Scientist: The target is a CUB domain-containing protein from Branchiostoma floridae, with this sequence: MSSVSCSNPAVLTGSSGNFTSPGYPGNYPNNARCSWLITVNSDKVVVIRFISFNLEYDSQCDYDSLTVHDGTNAAAPVLATLCGTSAGPVSTTGNNAFLLFTTDYSETESGFLATFTAEDPPRK

The starting nanobody, numbered sequentially rather than by an antibody scheme, is: QVQLQESGGGLVQPGGSLRLSCAASGSISSLVFMGWYRQAPGKQRELVAAILSDGTTAYADSVKGRFTISRDNAKNTVYLQMNSLKPEDTAVYYCTAVDKEYFERYWGQGTQVTVSS

Structure prediction before any mutation:
């Protein structure tokens, strides 16, 4: 059995940037476990938007998923668990976002291309 | 509200070259993403090449080293230089763009590329 690991979290900083599933725009590998830690200026929040998004669909996203956490690691509150052919924007409450991409042993799609921006927190 | 106009498709022999162009028009002032998808008969549309507003590019493995995407941000125009064309590159090529403000995706009507001897 082969598995693909994106080792330690990719660390992304600055006021904006982009990131992709492994192999993009080609299909992502089976058995992947990749993560990203996004840290922006402490007075901002992270807004993640998807230019392309295509993960194996499941009503519970149990097979292939991208999970967005509101904080620095996978223990942080979950903001979204995403699969299928579209994904709306996701905003954190603080200056960190942690994303975890996991795929199962079969059925792959083209994956995702995402952007992040540091934005002012929403007004109350 | 954005219209995309492709040009440059046609018939070419294997090993030949084509240059596709796609101009954006309408009310868009900036795009975060422009790119090319292609669809061969009986197959799903696949991303061939993409360019982001910061100049970052991405290519399908099947075209790396042969195709080059470029963008003129002032004109909201994307180009695809296709070299060393193969019969398997035969497809309708669609220009696509995503706007920065609303993250809406736009598609062109497509241009046929046919590679045959």

Colleague: All the structures and outcomes here are computed rather than measured, so real binding may differ.

Scientist: Does V98L, in the binder's CDR3, reduce its hold on the target?

Colleague: Yes, the predicted hold is reduced. Leucine adds a carbon to the side chain, but neither version is placed reliably on the target, so no contact explains the loss. The starting sequence remains the working design.

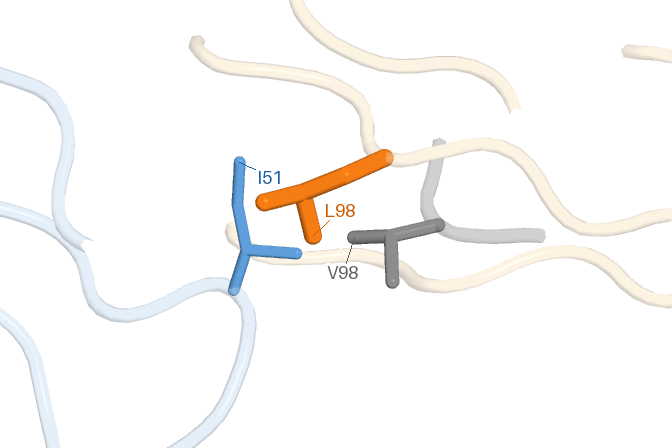
Binder replacement V98L is shown with target I51, with the old side chain gray, the new one orange and the target blue. These views use one predicted model apiece and draw its polar contacts as dashes; the description keeps to bonds found in a majority of the models.

Scientist: Which better describes the D54L variant, in CDR2: a stronger binder than the working design, or a weaker one?

Colleague: A weaker one, as modelled. A charged carboxylate gives way to a hydrocarbon side chain that cannot form hydrogen bonds. With the binding position uncertain before and after, the cause stays open.

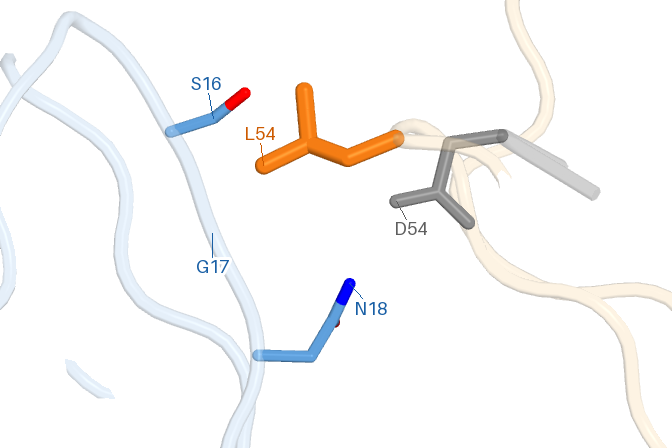
Binder replacement D54L is shown with target S16, G17 and N18.

Scientist: Where does the D54N variant stand relative to the working design?

Colleague: Behind it in predicted binding. Asparagine keeps aspartate's size and polarity but drops its charge. Since both neutral replacements lose ground, the charge may matter, though there is still no dependable structure to show how.

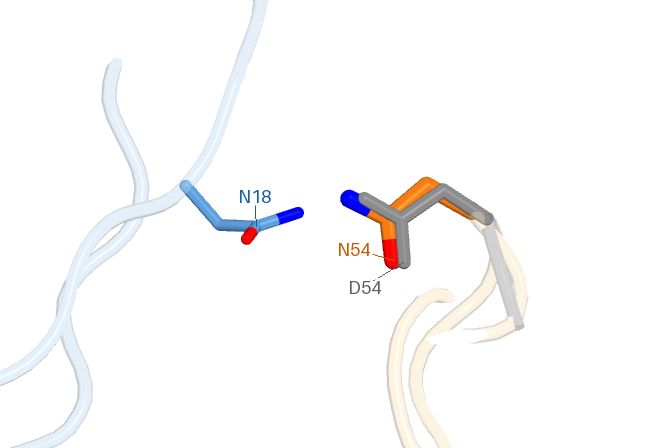
Binder replacement D54N is shown with target N18, with the old binder laid onto the new pose.

Scientist: Is the S53D variant, next door in CDR2, a weaker or stronger partner for the target?

Colleague: Stronger, the prediction suggests. With serine the binder has no well-defined position, whereas now it settles on the target and D53 forms a hydrogen bond to target N18, on a strand. A carboxylate is a good acceptor for asparagine's amide, which may help fix the loop in place. S53D enters the working design.

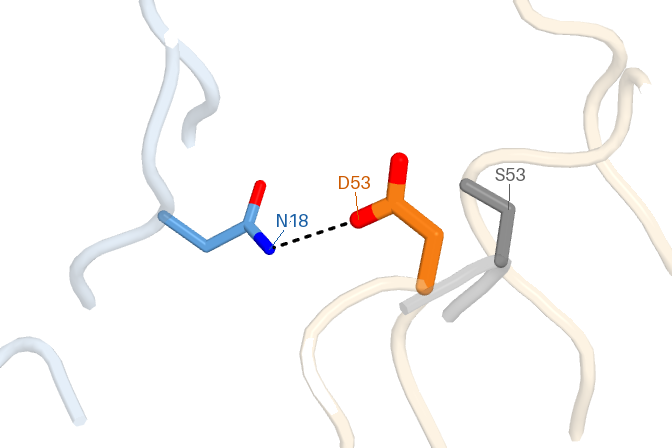
Binder replacement S53D is shown with target N18.

Scientist: Does L52I, also in CDR2, loosen the binder's hold?

Colleague: Yes, the computed hold is looser. Binder L52 rests against target N18 and L113, and with isoleucine the placement becomes uncertain. The two are equally large and similarly hydrophobic, but isoleucine branches closer to the backbone, so shape probably matters here.

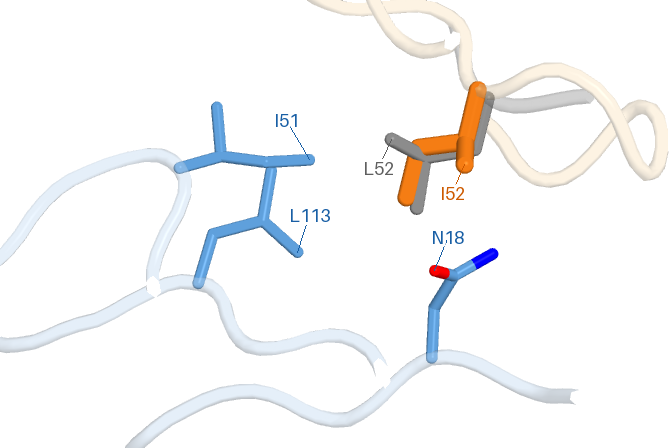
Binder replacement L52I is shown with target N18, I51 and L113.

Scientist: Is the L52A variant better described as stronger or weaker than the working design?

Colleague: Far weaker, by prediction. Alanine's methyl group is probably too short to reach target N18 and L113 as leucine does, and no clear binding arrangement remains.

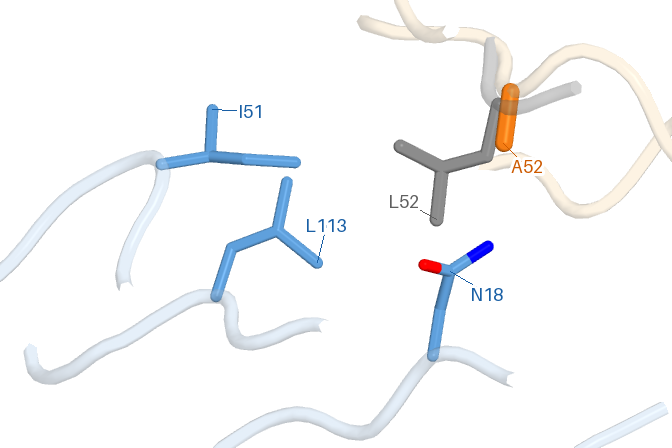
The binder's L52A variant is laid onto the earlier design's pose, with target N18, I51 and L113.

Scientist: Where does F33W, in CDR1, put the binder relative to the working design?

Colleague: Far behind in expected binding. Binder F33 lies against target I51 and L113, two hydrophobic strand residues well suited to a phenyl ring. With tryptophan the complex is no longer reliably defined, perhaps because the double ring is too bulky for that space.

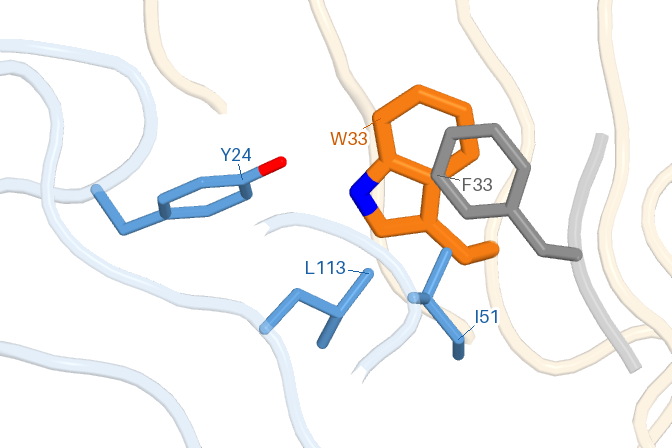
Binder replacement F33W is shown with target Y24, I51 and L113.

Scientist: Does A58L, in CDR2, make a weaker or stronger partner?

Colleague: A much stronger one, as modelled. Binder A58 only grazes Y24 and P25 in a target loop. Leucine sits against both the Y24 ring and target L113, which binder F33 and L52 already touch. The longer side chain probably buries more nonpolar surface and extends that hydrophobic cluster. The working design now carries S53D+A58L.

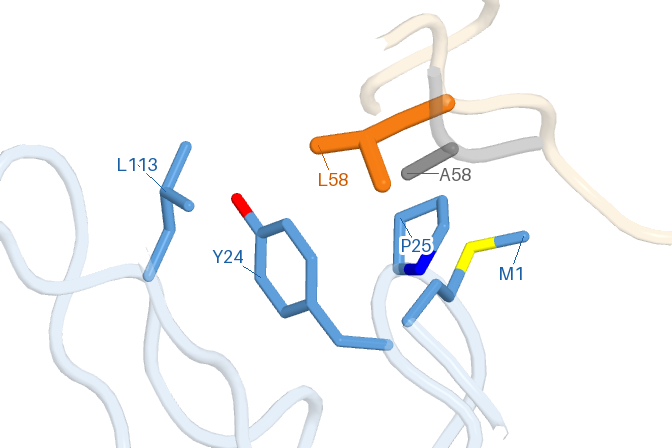
Binder replacement A58L is shown with target M1, Y24, P25 and L113.

Scientist: Does L52R reduce how well the binder holds on?

Colleague: Yes, the predicted hold drops sharply. Leucine's contacts with target N18 and L113 give way to an uncertain placement. Arginine is long and positively charged, and fitting it beside the nonpolar L113 would likely be costly on both counts.

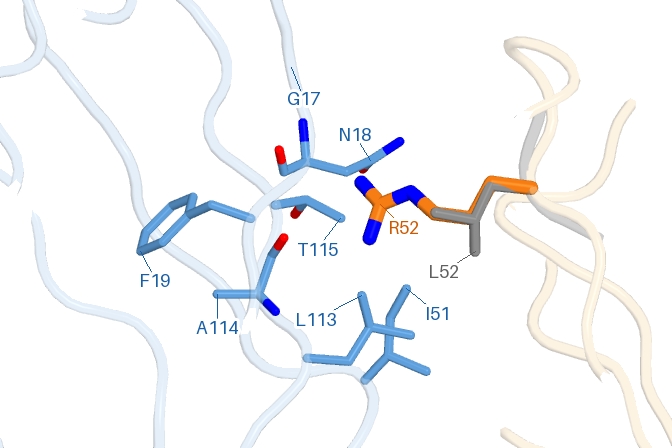
The binder's L52R variant is laid onto the earlier design's pose, with target residues including N18, I51, L113 and T115.

Scientist: Which describes the R105I variant, in CDR3: stronger than the working design, or weaker?

Colleague: Much weaker, according to the prediction. Binder R105 forms hydrogen bonds to target S52 and to the backbone of target I51. Isoleucine's side chain can make neither, and the variant finds no settled position. Those bonds plausibly tie CDR3 to the target strand in a way a shorter, nonpolar group cannot.

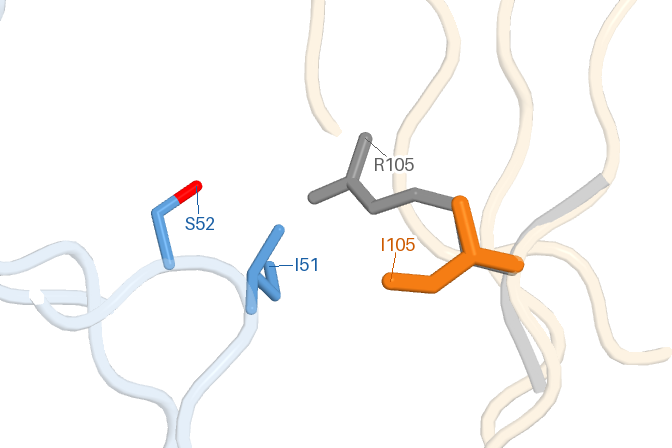
The binder's R105I variant is laid onto the earlier design's pose, with target I51 and S52.

Scientist: How does the L52H variant stand against the working design?

Colleague: Far behind in computed binding. Histidine puts a flat, polar ring where leucine meets target N18 and L113, and the binder can no longer be placed with confidence. The ring probably matches that surface poorly in both shape and polarity.

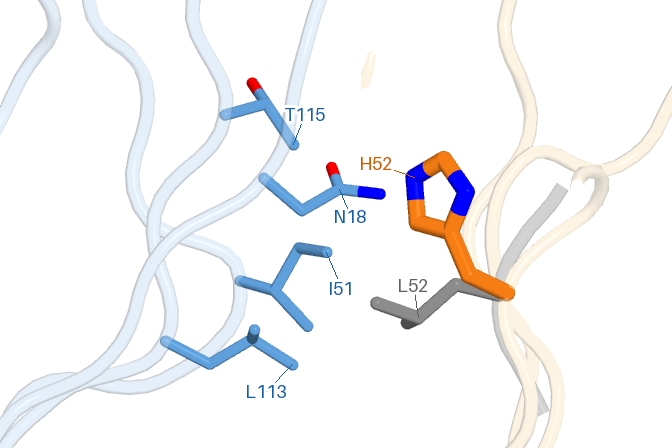
The binder's L52H variant is laid onto the earlier design's pose, with target N18, I51, L113 and T115.

Scientist: Is the L52N variant a weaker or stronger partner?

Colleague: Far weaker, the prediction indicates. Asparagine is close to leucine in outline and could in principle form a hydrogen bond with target N18, yet no reliable complex emerges. Its amide is presumably a poor neighbor for target L113. Taken with isoleucine, alanine, arginine and histidine, this suggests that position 52 needs both leucine's shape and its hydrophobicity.

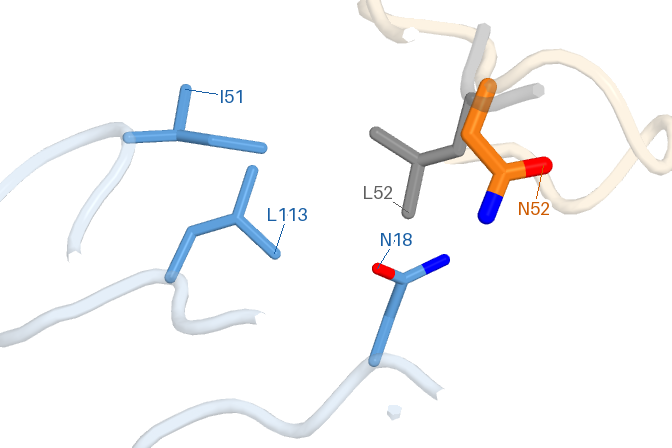
The binder's L52N variant is laid onto the earlier design's pose, with target N18, I51 and L113.

Scientist: Does F33Y weaken the hold on the target?

Colleague: No, the modelled hold is about the same. Tyrosine lies against target I51 and L113 just as phenylalanine does, and its hydroxyl gains no hydrogen bond to the target. Given the tryptophan result, a single six-membered ring seems to be the size that fits. The working design keeps F33.

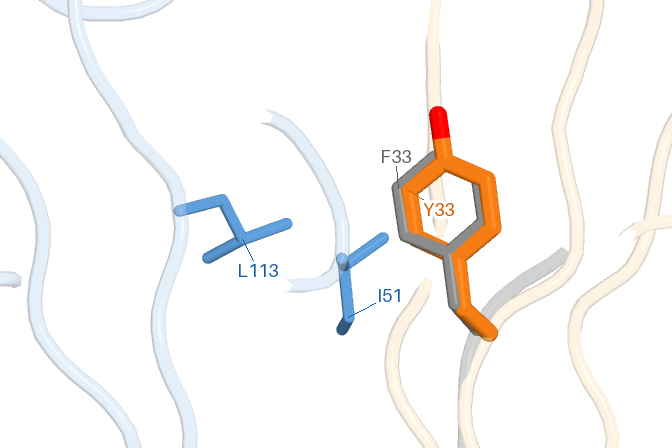
Binder replacement F33Y is shown with target I51 and L113.

Scientist: Which fits the F103N variant, in CDR3: a stronger binder than the working design, or a weaker one?

Colleague: A far weaker one, by prediction. Binder F103 spreads across target R49, F50, I51 and T115, all in strands. With asparagine the binding position is in doubt, probably because a small polar amide cannot cover that broad surface as the ring does.

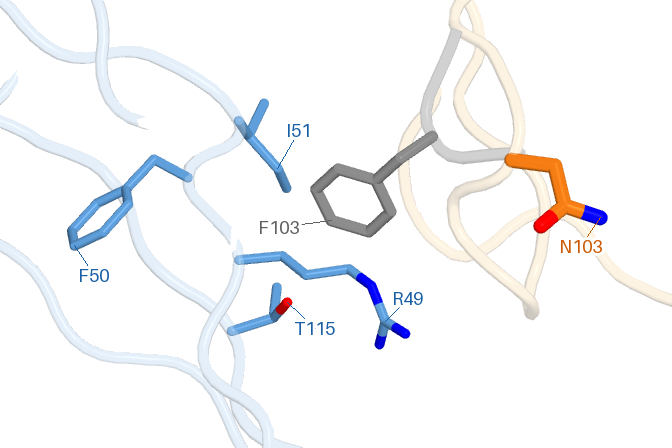
Binder replacement F103N is shown with target R49, F50, I51 and T115.

Scientist: Where does the F103Y variant stand relative to the working design?

Colleague: Ahead of it in predicted binding. The ring stays against target R49, F50 and I51, while the contact with target T115 becomes a hydrogen bond. Binder L52 also gains a contact with target I51. The added hydroxyl appears to find a partner here, which may explain why the same replacement helps at position 103 and makes little difference at 33. The working design becomes S53D+A58L+F103Y.

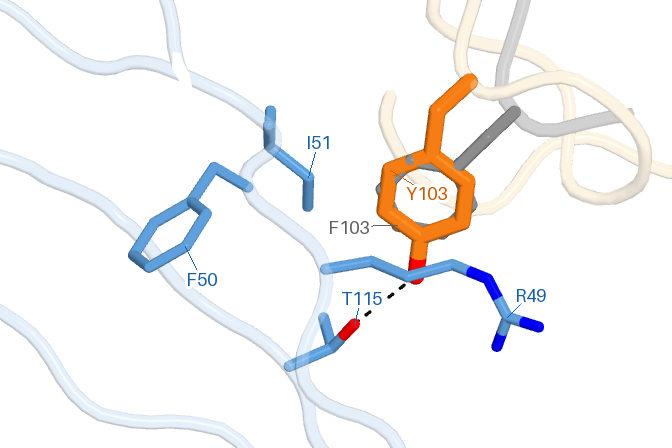
Binder replacement F103Y is shown with target R49, F50, I51 and T115.

Scientist: Does Y103Q reduce the binder's hold?

Colleague: Yes, the expected hold is greatly reduced. Glutamine keeps only the contact with target R49, losing those with F50 and I51 and the hydrogen bond to T115. Binder L52 also loses touch with target I51. A flexible side chain able to form hydrogen bonds seems insufficient without a ring to supply the packing and position the polar group.

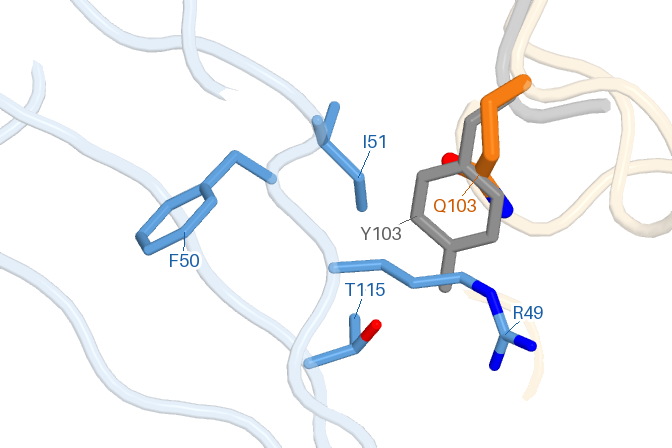
Binder replacement Y103Q is shown with target R49, F50, I51 and T115.

Scientist: Is the L58W variant better called stronger or weaker than the working design?

Colleague: Much weaker, as computed. Leucine fits against target Y24 and L113, whereas tryptophan leaves the binder without a dependable placement. Since leucine outdoes both alanine and tryptophan, the space probably accommodates a medium hydrophobic side chain but is crowded by a large, rigid one.

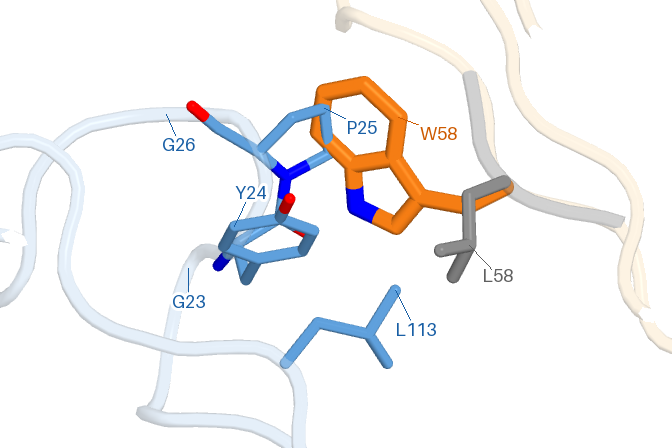
The binder's L58W variant is laid onto the earlier design's pose, with target residues including Y24, P25 and L113.

Scientist: Where does Y103A leave the binder relative to the working design?

Colleague: Far behind in modelled binding. Alanine removes both the ring that covers target R49, F50 and I51 and the hydroxyl available to T115, and the complex becomes ill-defined. As with asparagine and glutamine, the loss points to a need for an aromatic side chain here.

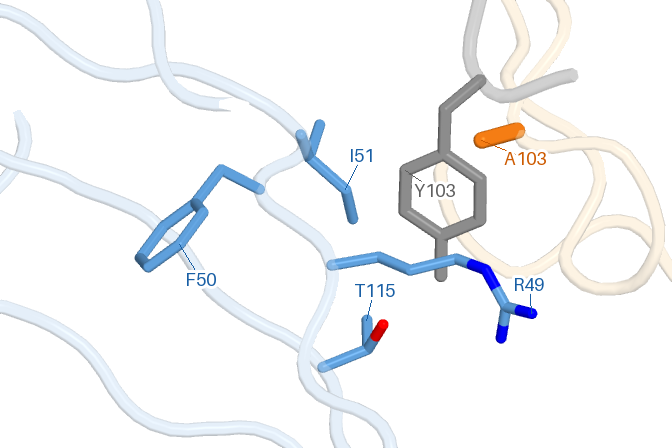
Binder replacement Y103A is shown with target R49, F50, I51 and T115.

Scientist: Which design comes out best overall?

Colleague: The one carrying S53D+A58L+F103Y, which is predicted to bind far better than the starting nanobody and has a confidently modelled interface. Its sequence is: QVQLQESGGGLVQPGGSLRLSCAASGSISSLVFMGWYRQAPGKQRELVAAILDDGTTLYADSVKGRFTISRDNAKNTVYLQMNSLKPEDTAVYYCTAVDKEYYERYWGQGTQVTVSS

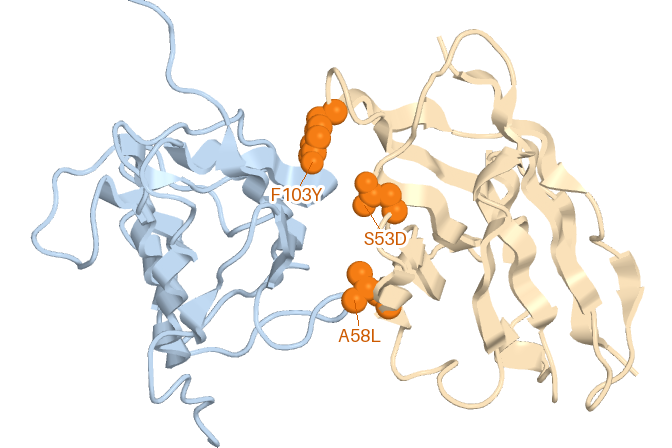
The whole final complex is shown with the target pale blue, the binder pale orange and the side chains changed by S53D+A58L+F103Y as orange spheres.

Scientist: What does this target want from a binder?

Colleague: The predictions favor closely fitted hydrophobic cover over target I51 and L113, extending to the loop at Y24 and P25. Binder F33 and L52 each touch both I51 and L113, and binder V32 adds to the cover on I51. Binder L58 links target L113 to Y24, while the framework residue L47 rests on target Y24 and P25. Among the side chains tried, the preference is for leucine at 52 and 58, and phenylalanine or tyrosine at 33. Position 103 favors an aromatic ring across target R49, F50 and I51, preferably tyrosine with its hydrogen bond to T115.

Around that core, the predictions favor polar partners: arginine at binder position 105 for target S52 and the I51 backbone, and aspartates at 53 and 54 near target N18. D53 makes the hydrogen bond to N18 when first introduced, but D54 makes it in the final model, so the lasting role of D53 is less clear.

The replacements to avoid, on these predictions, are tryptophan at 33 or 58, small or nonaromatic polar residues at 103, and shortened, polar, charged or differently branched residues at 52. Isoleucine at 105 is also strongly disfavored. Neutral replacements at 54 and leucine at 98 lose ground too, though that evidence comes from designs whose position on the target is uncertain.